# Antibody variants against a tetratricopeptide repeat protein

The target was a tetratricopeptide repeat protein from Actinomycetes: MDSYDAFRKAEELLDSRYPRDAVRVVRRVLDEEPGNAAAWELLGRAHFAAAQLKPAEDAFRRLIELEPTSGWAHTALGLALDRQSRPDEAATMHRLATAMGESPRDTTRVDLVEHDHRD

The starting binder was this antibody Fv, numbered sequentially along each chain: VH: QVQLVQSGAEVKKPGSSVKVSCKASGYTFTTYSMNWVRQAPGQGLEYLGIILSIYDVKNYNEKFKGRVTITADKSTSTAYMELSSLRSEDTAVYYCARDAPRIKSKDYLVAVWGQGTMVTVSS VL: DVVMTQSPLSLPVTLGQPASISCRSSQSLLDLDGKSSLYWFQQRPGQSPRRLIYQASNRASGVPDRFSGSGSGTDFTLKISRVEAEDVGVYYCMQDIQLPDTFGQGTKLEIK

Predicted structure:
Amino acid sequence: MDSYDAFRKAEELLDSRYPRDAVRVVRRVLDEEPGNAAAWELLGRAHFAAAQLKPAEDAFRRLIELEPTSGWAHTALGLALDRQSRPDEAATMHRLATAMGESPRDTTRVDLVEHDHRD
Amino acid sequence: QVQLVQSGAEVKKPGSSVKVSCKASGYTFTTYSMNWVRQAPGQGLEYLGIILSIYDVKNYNEKFKGRVTITADKSTSTAYMELSSLRSEDTAVYYCARDAPRIKSKDYLVAVWGQGTMVTVSS
Amino acid sequence: DVVMTQSPLSLPVTLGQPASISCRSSQSLLDLDGKSSLYWFQQRPGQSPRRLIYQASNRASGVPDRFSGSGSGTDFTLKISRVEAEDVGVYYCMQDIQLPDTFGQGTKLEIK
Repeated sequence: MDSYDAFRKAEELLDSRYPRDAVRVVRRVLDEEPGNAAAWELLGRAHFAAAQLKPAEDAFRRLIELEPTSGWAHTALGLALDRQSRPDEAATMHRLATAMGESPRDTTRVDLVEHDHRD
Repeated sequence: QVQLVQSGAEVKKPGSSVKVSCKASGYTFTTYSMNWVRQAPGQGLEYLGIILSIYDVKNYNEKFKGRVTITADKSTSTAYMELSSLRSEDTAVYYCARDAPRIKSKDYLVAVWGQGTMVTVSS
Repeated sequence: DVVMTQSPLSLPVTLGQPASISCRSSQSLLDLDGKSSLYWFQQRPGQSPRRLIYQASNRASGVPDRFSGSGSGTDFTLKISRVEAEDVGVYYCMQDIQLPDTFGQGTKLEIK
């Protein structure tokens, strides 16, 4: 399975509420493409959904290294810190995100499972 | 006309097993997750687990790990939940439910529940 | 596990009057998409549960507009602007921010 197919499978697994399986699959993308910001984002999202909050934090910090002006990445890090009961650090990240004009990531990046209808 | 139709009520002895079926119709069975939830008499709802049959992936509530097995038959569009080593505390109505997919902002679906299967565990 | 706590557990209401049910989670339900992973279900006597509200404030298809959800993070409210006879039943909040999904204890709404 190539990196494109692995990335798409990990997105589907996460969207279908299988975050631990998504983590396993997206790590294969990162083994081949360690600079792939979209894959670090997906890994962070998968860890967050699995309640693996320290690994989610680590993935979001790596995403910020690759995209330092991403308001979304700072919000995501702040949310991971909030759930780890680290409110002062989280507030700093949320303030940075606001300064970068952050808005929540568009839900259109979360693929829907196809319905049984053919268009 | 999405429908989930469950198997009938069962009376079981402690220590035995029960397998509840949930037949789906009106949608593409393999691409939606199927959830299992139970409700003891006079009590609230309790989650058991989930299956997504297109990838054959499953997750269980750790409370029931080792006793619950969730499977699916793609050819009959039927999900199954089996609970082993039954105790009187397992007396409950067992429901299957199809979850709504995660949404793009305009393509939301409503969750559908089966009618429930009463499982009574008594000596 | 995320603990969901509802109040009140019993809610007698006069027909036509408003009703309000609270739900609190043991941790934030705010997801990375900016929405709270909080759902409200209605279970009428003898029936399967029915989804009323998803993502804290969105009404499911076919749910009357007298039902509304609000709140974010850890504190959520379901309101019925004018209670009707068919609203009798038990109401549950549920989270899906992390597995296993967990439900509140339920609030029994009845007409006094």

All structures and binding changes here were predicted by computation, not measured.

## The heavy-chain loops and the surface around target Arg17

We began with heavy-chain Asp107→Ile / light-chain Lys35→Asn, in CDR-H3 and CDR-L1. Neither original residue had a steady hold on the target. The binder ended up with about the same predicted binding, so the start remained the incumbent. Neither new residue made steady contact. The pose shifted, trading a hydrogen bond from heavy-chain Ser33 to the target's Ser16 backbone for a salt bridge from light-chain Asp33 to target Arg45, and perhaps the two cancelled.

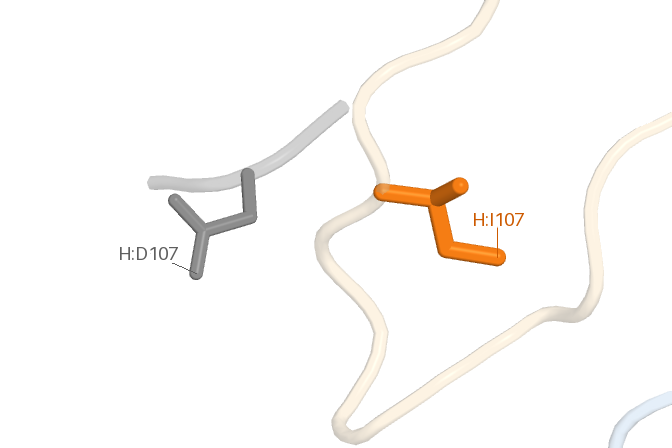
Heavy-chain Asp107→Ile, with the old binder overlaid on the new pose, the old side chain gray and the new orange; target residues, blue elsewhere, were too distant to draw. The close-ups each come from a single predicted structure, whose polar contacts are dashed; only those that persist from model to model count as bonds in the text.

Next came heavy-chain Ile103→Ser, at another CDR-H3 position without a steady partner. This variant was predicted to associate as readily as the incumbent and was set aside. The pose moved, but serine found no partner either, suggesting that isoleucine's bulk had contributed little.

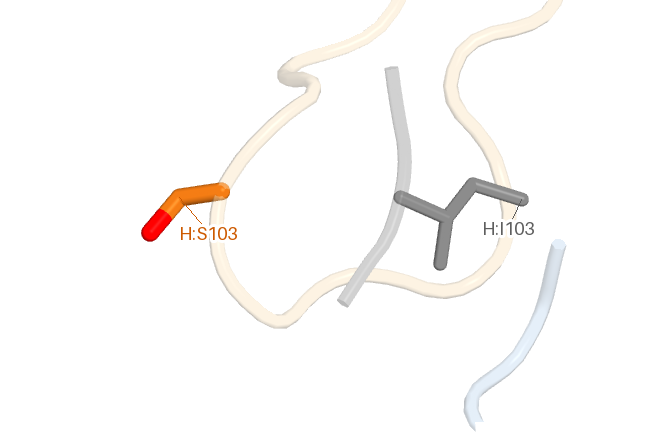
Heavy-chain Ile103→Ser, with the old binder overlaid on the new pose and no target residue near enough to draw.

Heavy-chain Ile54→Lys took us to CDR-H2, where the isoleucine had no lasting target contact. With lysine in place, the modelled binder appeared to outbind the incumbent, and replaced it. In an adjusted pose, lysine lay against target Glu12 and formed a salt bridge with it. A long, positive side chain probably suited this acidic spot on the helix.

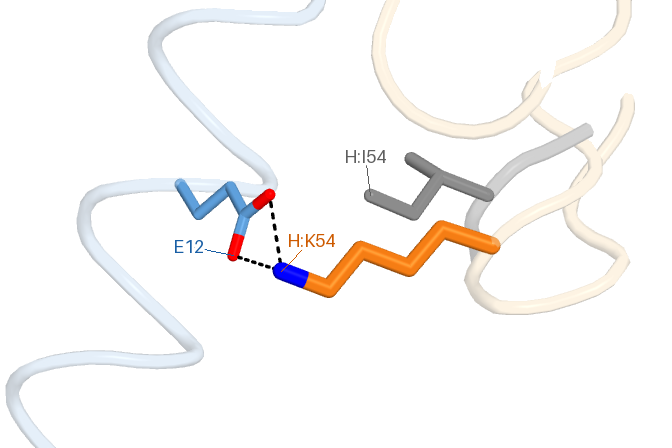
Heavy-chain Ile54→Lys beside target Glu12.

On that background came heavy-chain Ile103→Arg / light-chain Asp96→Ala. The isoleucine had only grazed target Asp15, and the aspartate, in CDR-L3, had grazed target Arg17. Predicted binding went up, and both substitutions were carried forward. The new arginine had no steady contact in this model, and alanine still only brushed Arg17, but the pose shifted and heavy-chain Leu109 settled against that target residue. This packing may have helped, though neither substitution could be credited alone.

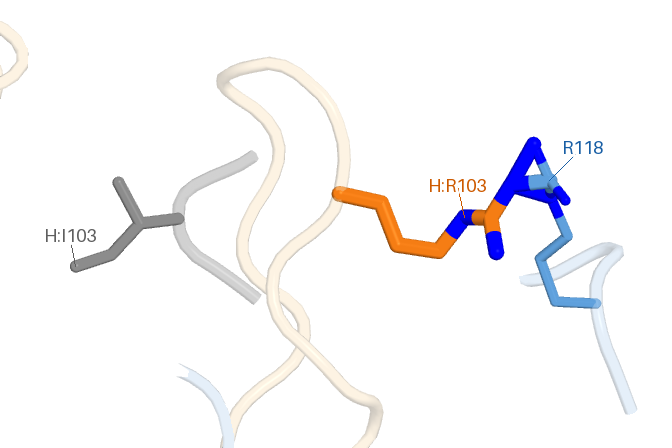
Heavy-chain Ile103→Arg and target Arg118, with the old binder overlaid on the new pose.

Heavy-chain Val110→Phe enlarged a CDR-H3 residue that just reached target Arg17. The computed consequence for complex formation was a gain, making this the incumbent. Phenylalanine hardly touched Arg17 either, so the benefit was probably indirect. As the pose changed, heavy-chain Arg102 gained a backbone-to-backbone hydrogen bond with target Asp15, and heavy-chain Tyr108 came to rest on target Arg17. These apparently outweighed light-chain Asp33 approaching the like charge of target Asp111.

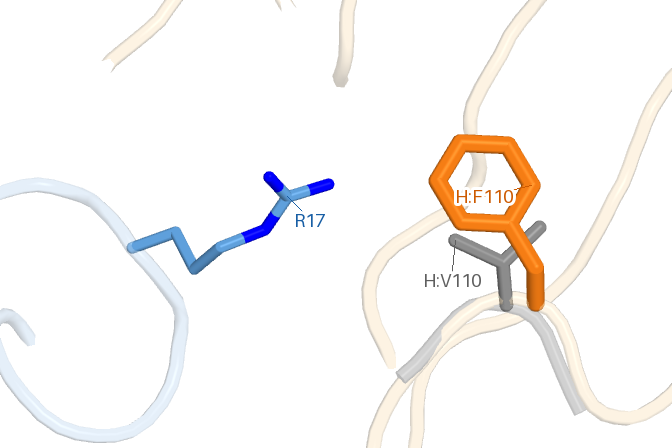
Heavy-chain Val110→Phe with target Arg17.

Then came heavy-chain Ile50→Gln, where the CDR-H2 isoleucine leaned on target Tyr18. The binder was predicted to bind about as well as before, and the incumbent stayed. Glutamine kept that packing and hydrogen-bonded to the target's Arg17 backbone. In the shifted pose, heavy-chain Ser33 switched its hydrogen bond from target Ser16 to Tyr18, heavy-chain Asp99 lost its salt bridge to target Arg17, and heavy-chain Arg102 lost its backbone bond to target Asp15. Gains and losses seemed to balance.

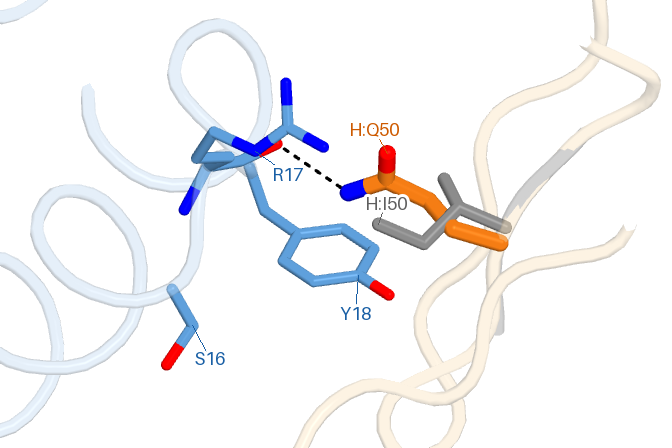
Heavy-chain Ile50→Gln with target Ser16, Arg17 and Tyr18.

Heavy-chain Leu109→Glu put an acid where the CDR-H3 leucine had rested against target Arg17. The variant was predicted to associate less readily than the incumbent and was dropped. Glutamate made no steady contact, despite the opposite charges. The pose moved, and heavy-chain Tyr108 and Arg102 lost their packing on target Arg17 and Asp15, respectively. Arginine offers a hydrocarbon stem and a flat face as well as a charge, and this position apparently favored nonpolar packing.

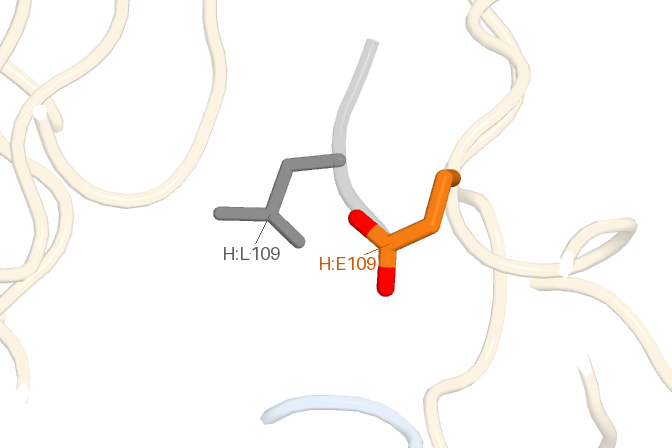
Heavy-chain Leu109→Glu, with the old binder overlaid on the new pose and no target residue within drawing range.

Heavy-chain Val57→Ala trimmed a CDR-H2 residue that touched target Leu13 and Tyr18 and hydrogen-bonded to the latter through its backbone. With alanine in place, the modelled binder appeared to match the incumbent, which was retained. The Leu13 contact disappeared, as did heavy-chain Tyr108's packing on target Arg17. Both interactions with Tyr18 survived, and were probably the ones that mattered here.

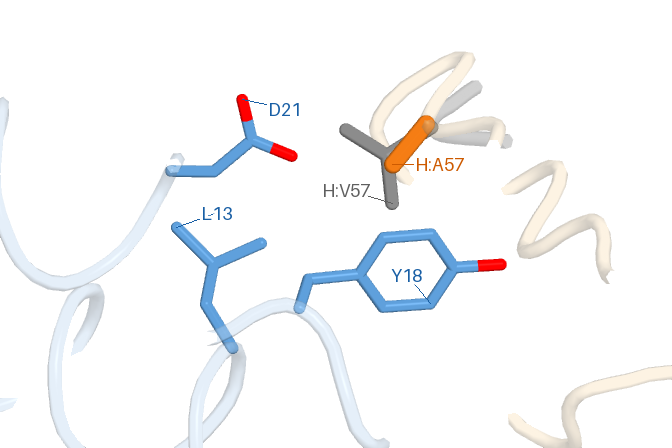
Heavy-chain Val57→Ala with target Leu13, Tyr18 and Asp21.

## The first CDR of each chain

Light-chain Gly34→Val altered a CDR-L1 glycine whose backbone hydrogen-bonded to that of target Pro104. Predicted binding was flat, so glycine stayed. Valine lost that bond and only skimmed target Thr75. Light-chain Leu32 also lost its backbone bond to target Trp72, and heavy-chain Tyr108 its packing on target Arg17, suggesting that none of these contacts was indispensable.

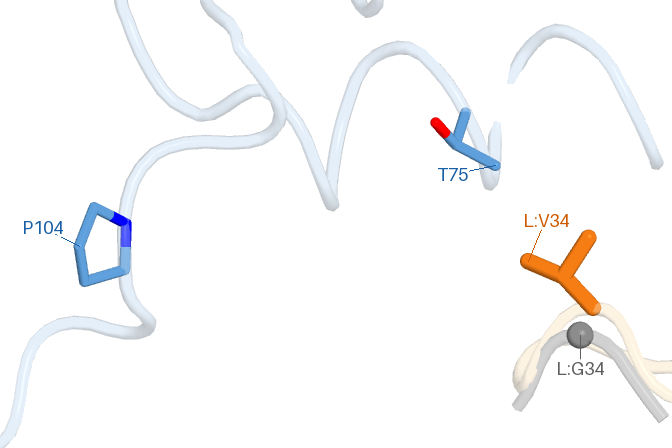
Light-chain Gly34→Val with target Thr75 and Pro104.

Light-chain Gly34→Ser put a small polar side chain at the same position, bonded to target Pro104. It made no clear difference to computed complex formation and was not kept. Serine gave up the bond too and just brushed target Arg105, while a shifted pose paired light-chain Asp33 with target Arg45 in a salt bridge. The position seemed tolerant of either chemistry.

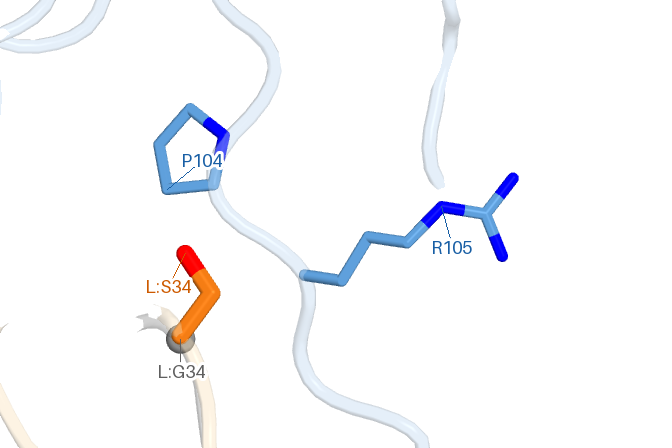
Light-chain Gly34→Ser with target Pro104 and Arg105.

Heavy-chain Ser33→Thr added a methyl group to the CDR-H1 residue that hydrogen-bonded to the target's Ser16 backbone. The binder ended up with worse predicted binding, and serine stayed. Threonine pressed against Ser16 without the bond, the pose shifted, and heavy-chain Asn35 lost its hydrogen bond to target Arg17, although the backbone of heavy-chain Ile50 gained one to target Tyr18. Earlier variants had lost the Ser16 bond at no net cost, so crowding by the branched side chain may have contributed.

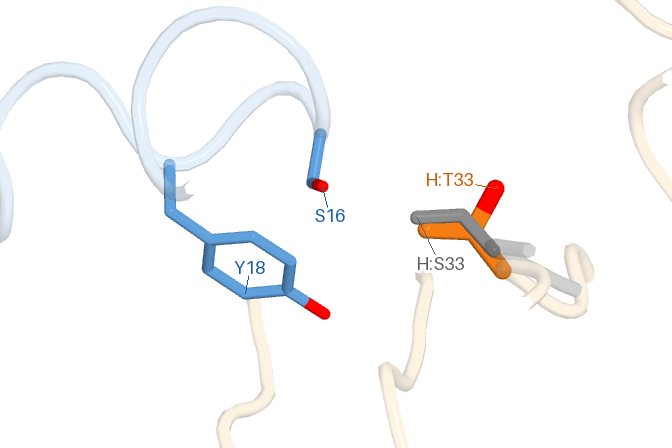
Heavy-chain Ser33→Thr with target Ser16 and Tyr18.

Light-chain Leu32→Trp enlarged a CDR-L1 residue nestled among target Arg45, Phe48, Phe60, Ala76 and Leu79, with its backbone bonded to target Trp72. This variant was predicted to associate far less readily than the incumbent and was rejected. Tryptophan lay against only Arg45 and Trp72 of the target, without the backbone bond. The largely hydrophobic pocket between the helices probably fitted leucine but could not admit the broad, rigid indole.

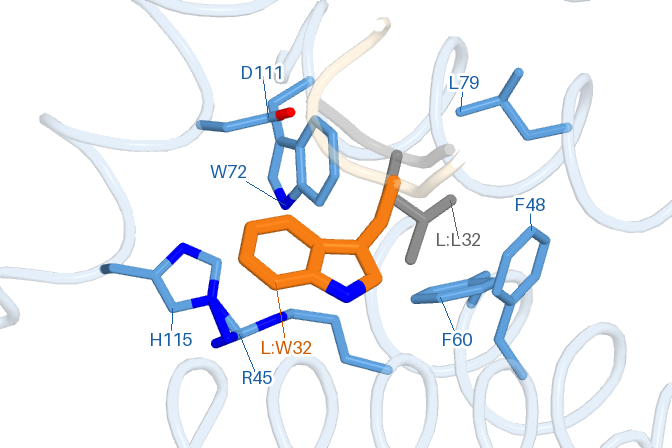
Light-chain Leu32→Trp with target residues including Arg45, Phe48, Phe60, Trp72 and Leu79.

## CDR-L3 and CDR-L2

Light-chain Leu99→Gln changed a CDR-L3 residue in glancing contact with target Arg17. With glutamine in place, the modelled binder appeared to equal the incumbent, which stood. The pose shifted and glutamine hydrogen-bonded to the target's Arg17 backbone. That bond may only have repaid the cost of taking an amide out of water.

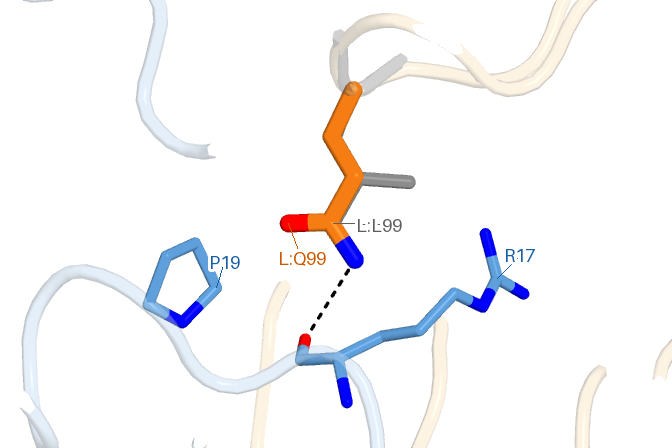
Light-chain Leu99→Gln with target Arg17 and Pro19.

Light-chain Ser61→Tyr replaced a CDR-L2 serine that had no steady target contact. Predicted binding stayed level, and the incumbent was unchanged. Tyrosine found no lasting partner, probably because it sat outside the interface. Elsewhere, heavy-chain Arg103 neared the like charge of target Arg8 and heavy-chain Tyr108 left target Arg17, without evident cost.

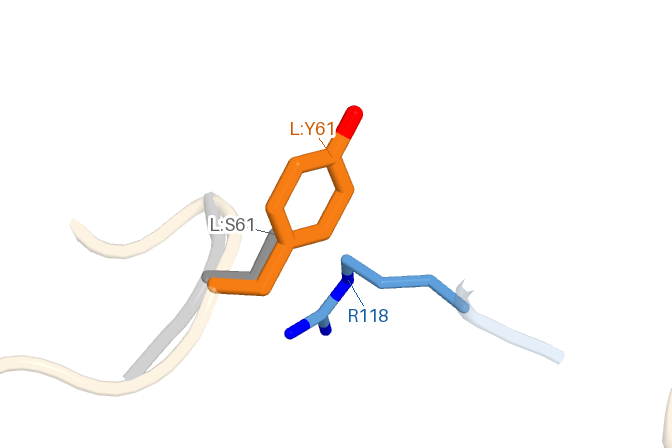
Light-chain Ser61→Tyr with target Arg118.

## The whole interface

The best design carried heavy-chain Ile54→Lys / Ile103→Arg / Val110→Phe with light-chain Asp96→Ala. It was predicted to bind far better than the start, and its interface was modelled with confidence.

Its sequence was: VH: QVQLVQSGAEVKKPGSSVKVSCKASGYTFTTYSMNWVRQAPGQGLEYLGIILSKYDVKNYNEKFKGRVTITADKSTSTAYMELSSLRSEDTAVYYCARDAPRRKSKDYLFAVWGQGTMVTVSS VL: DVVMTQSPLSLPVTLGQPASISCRSSQSLLDLDGKSSLYWFQQRPGQSPRRLIYQASNRASGVPDRFSGSGSGTDFTLKISRVEAEDVGVYYCMQAIQLPDTFGQGTKLEIK

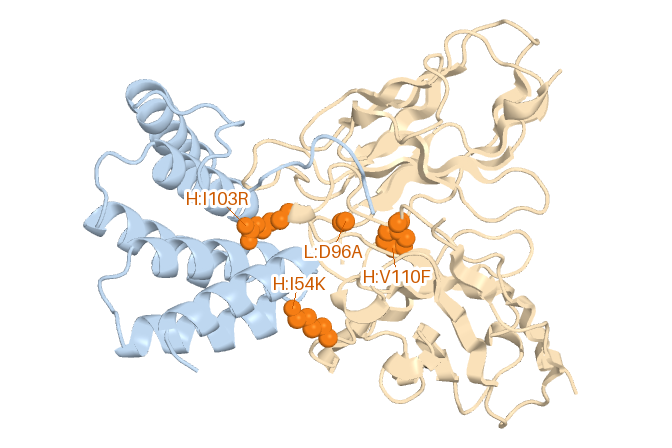
The final complex, with the target pale blue, the binder pale orange and side chains that differ from the start as orange spheres.

So what did this target want? The predictions favored positive side chains facing its acidic residues, most clearly heavy-chain Lys54 against target Glu12. In the final model, heavy-chain Arg103 also bridged to target Glu11 and Asp15, and heavy-chain Arg102 to target Asp111.

Around target Arg17, they favored mixed chemistry: salt bridges from heavy-chain Asp99 and light-chain Asp101, packing from heavy-chain Leu109, and phenylalanine next door at 110. Heavy-chain positions 50, 51, 52 and 57 held target Tyr18 through packing and backbone hydrogen bonds, while a small serine at heavy-chain 33 suited target Ser16. The target's helical pocket favored a medium-sized aliphatic residue, light-chain Leu32.

The predictions argued against tryptophan in that pocket, an acid at heavy-chain 109 and a branched side chain at heavy-chain 33. Extra hydrogen bonds to the target's Arg17 backbone brought no net predicted gain.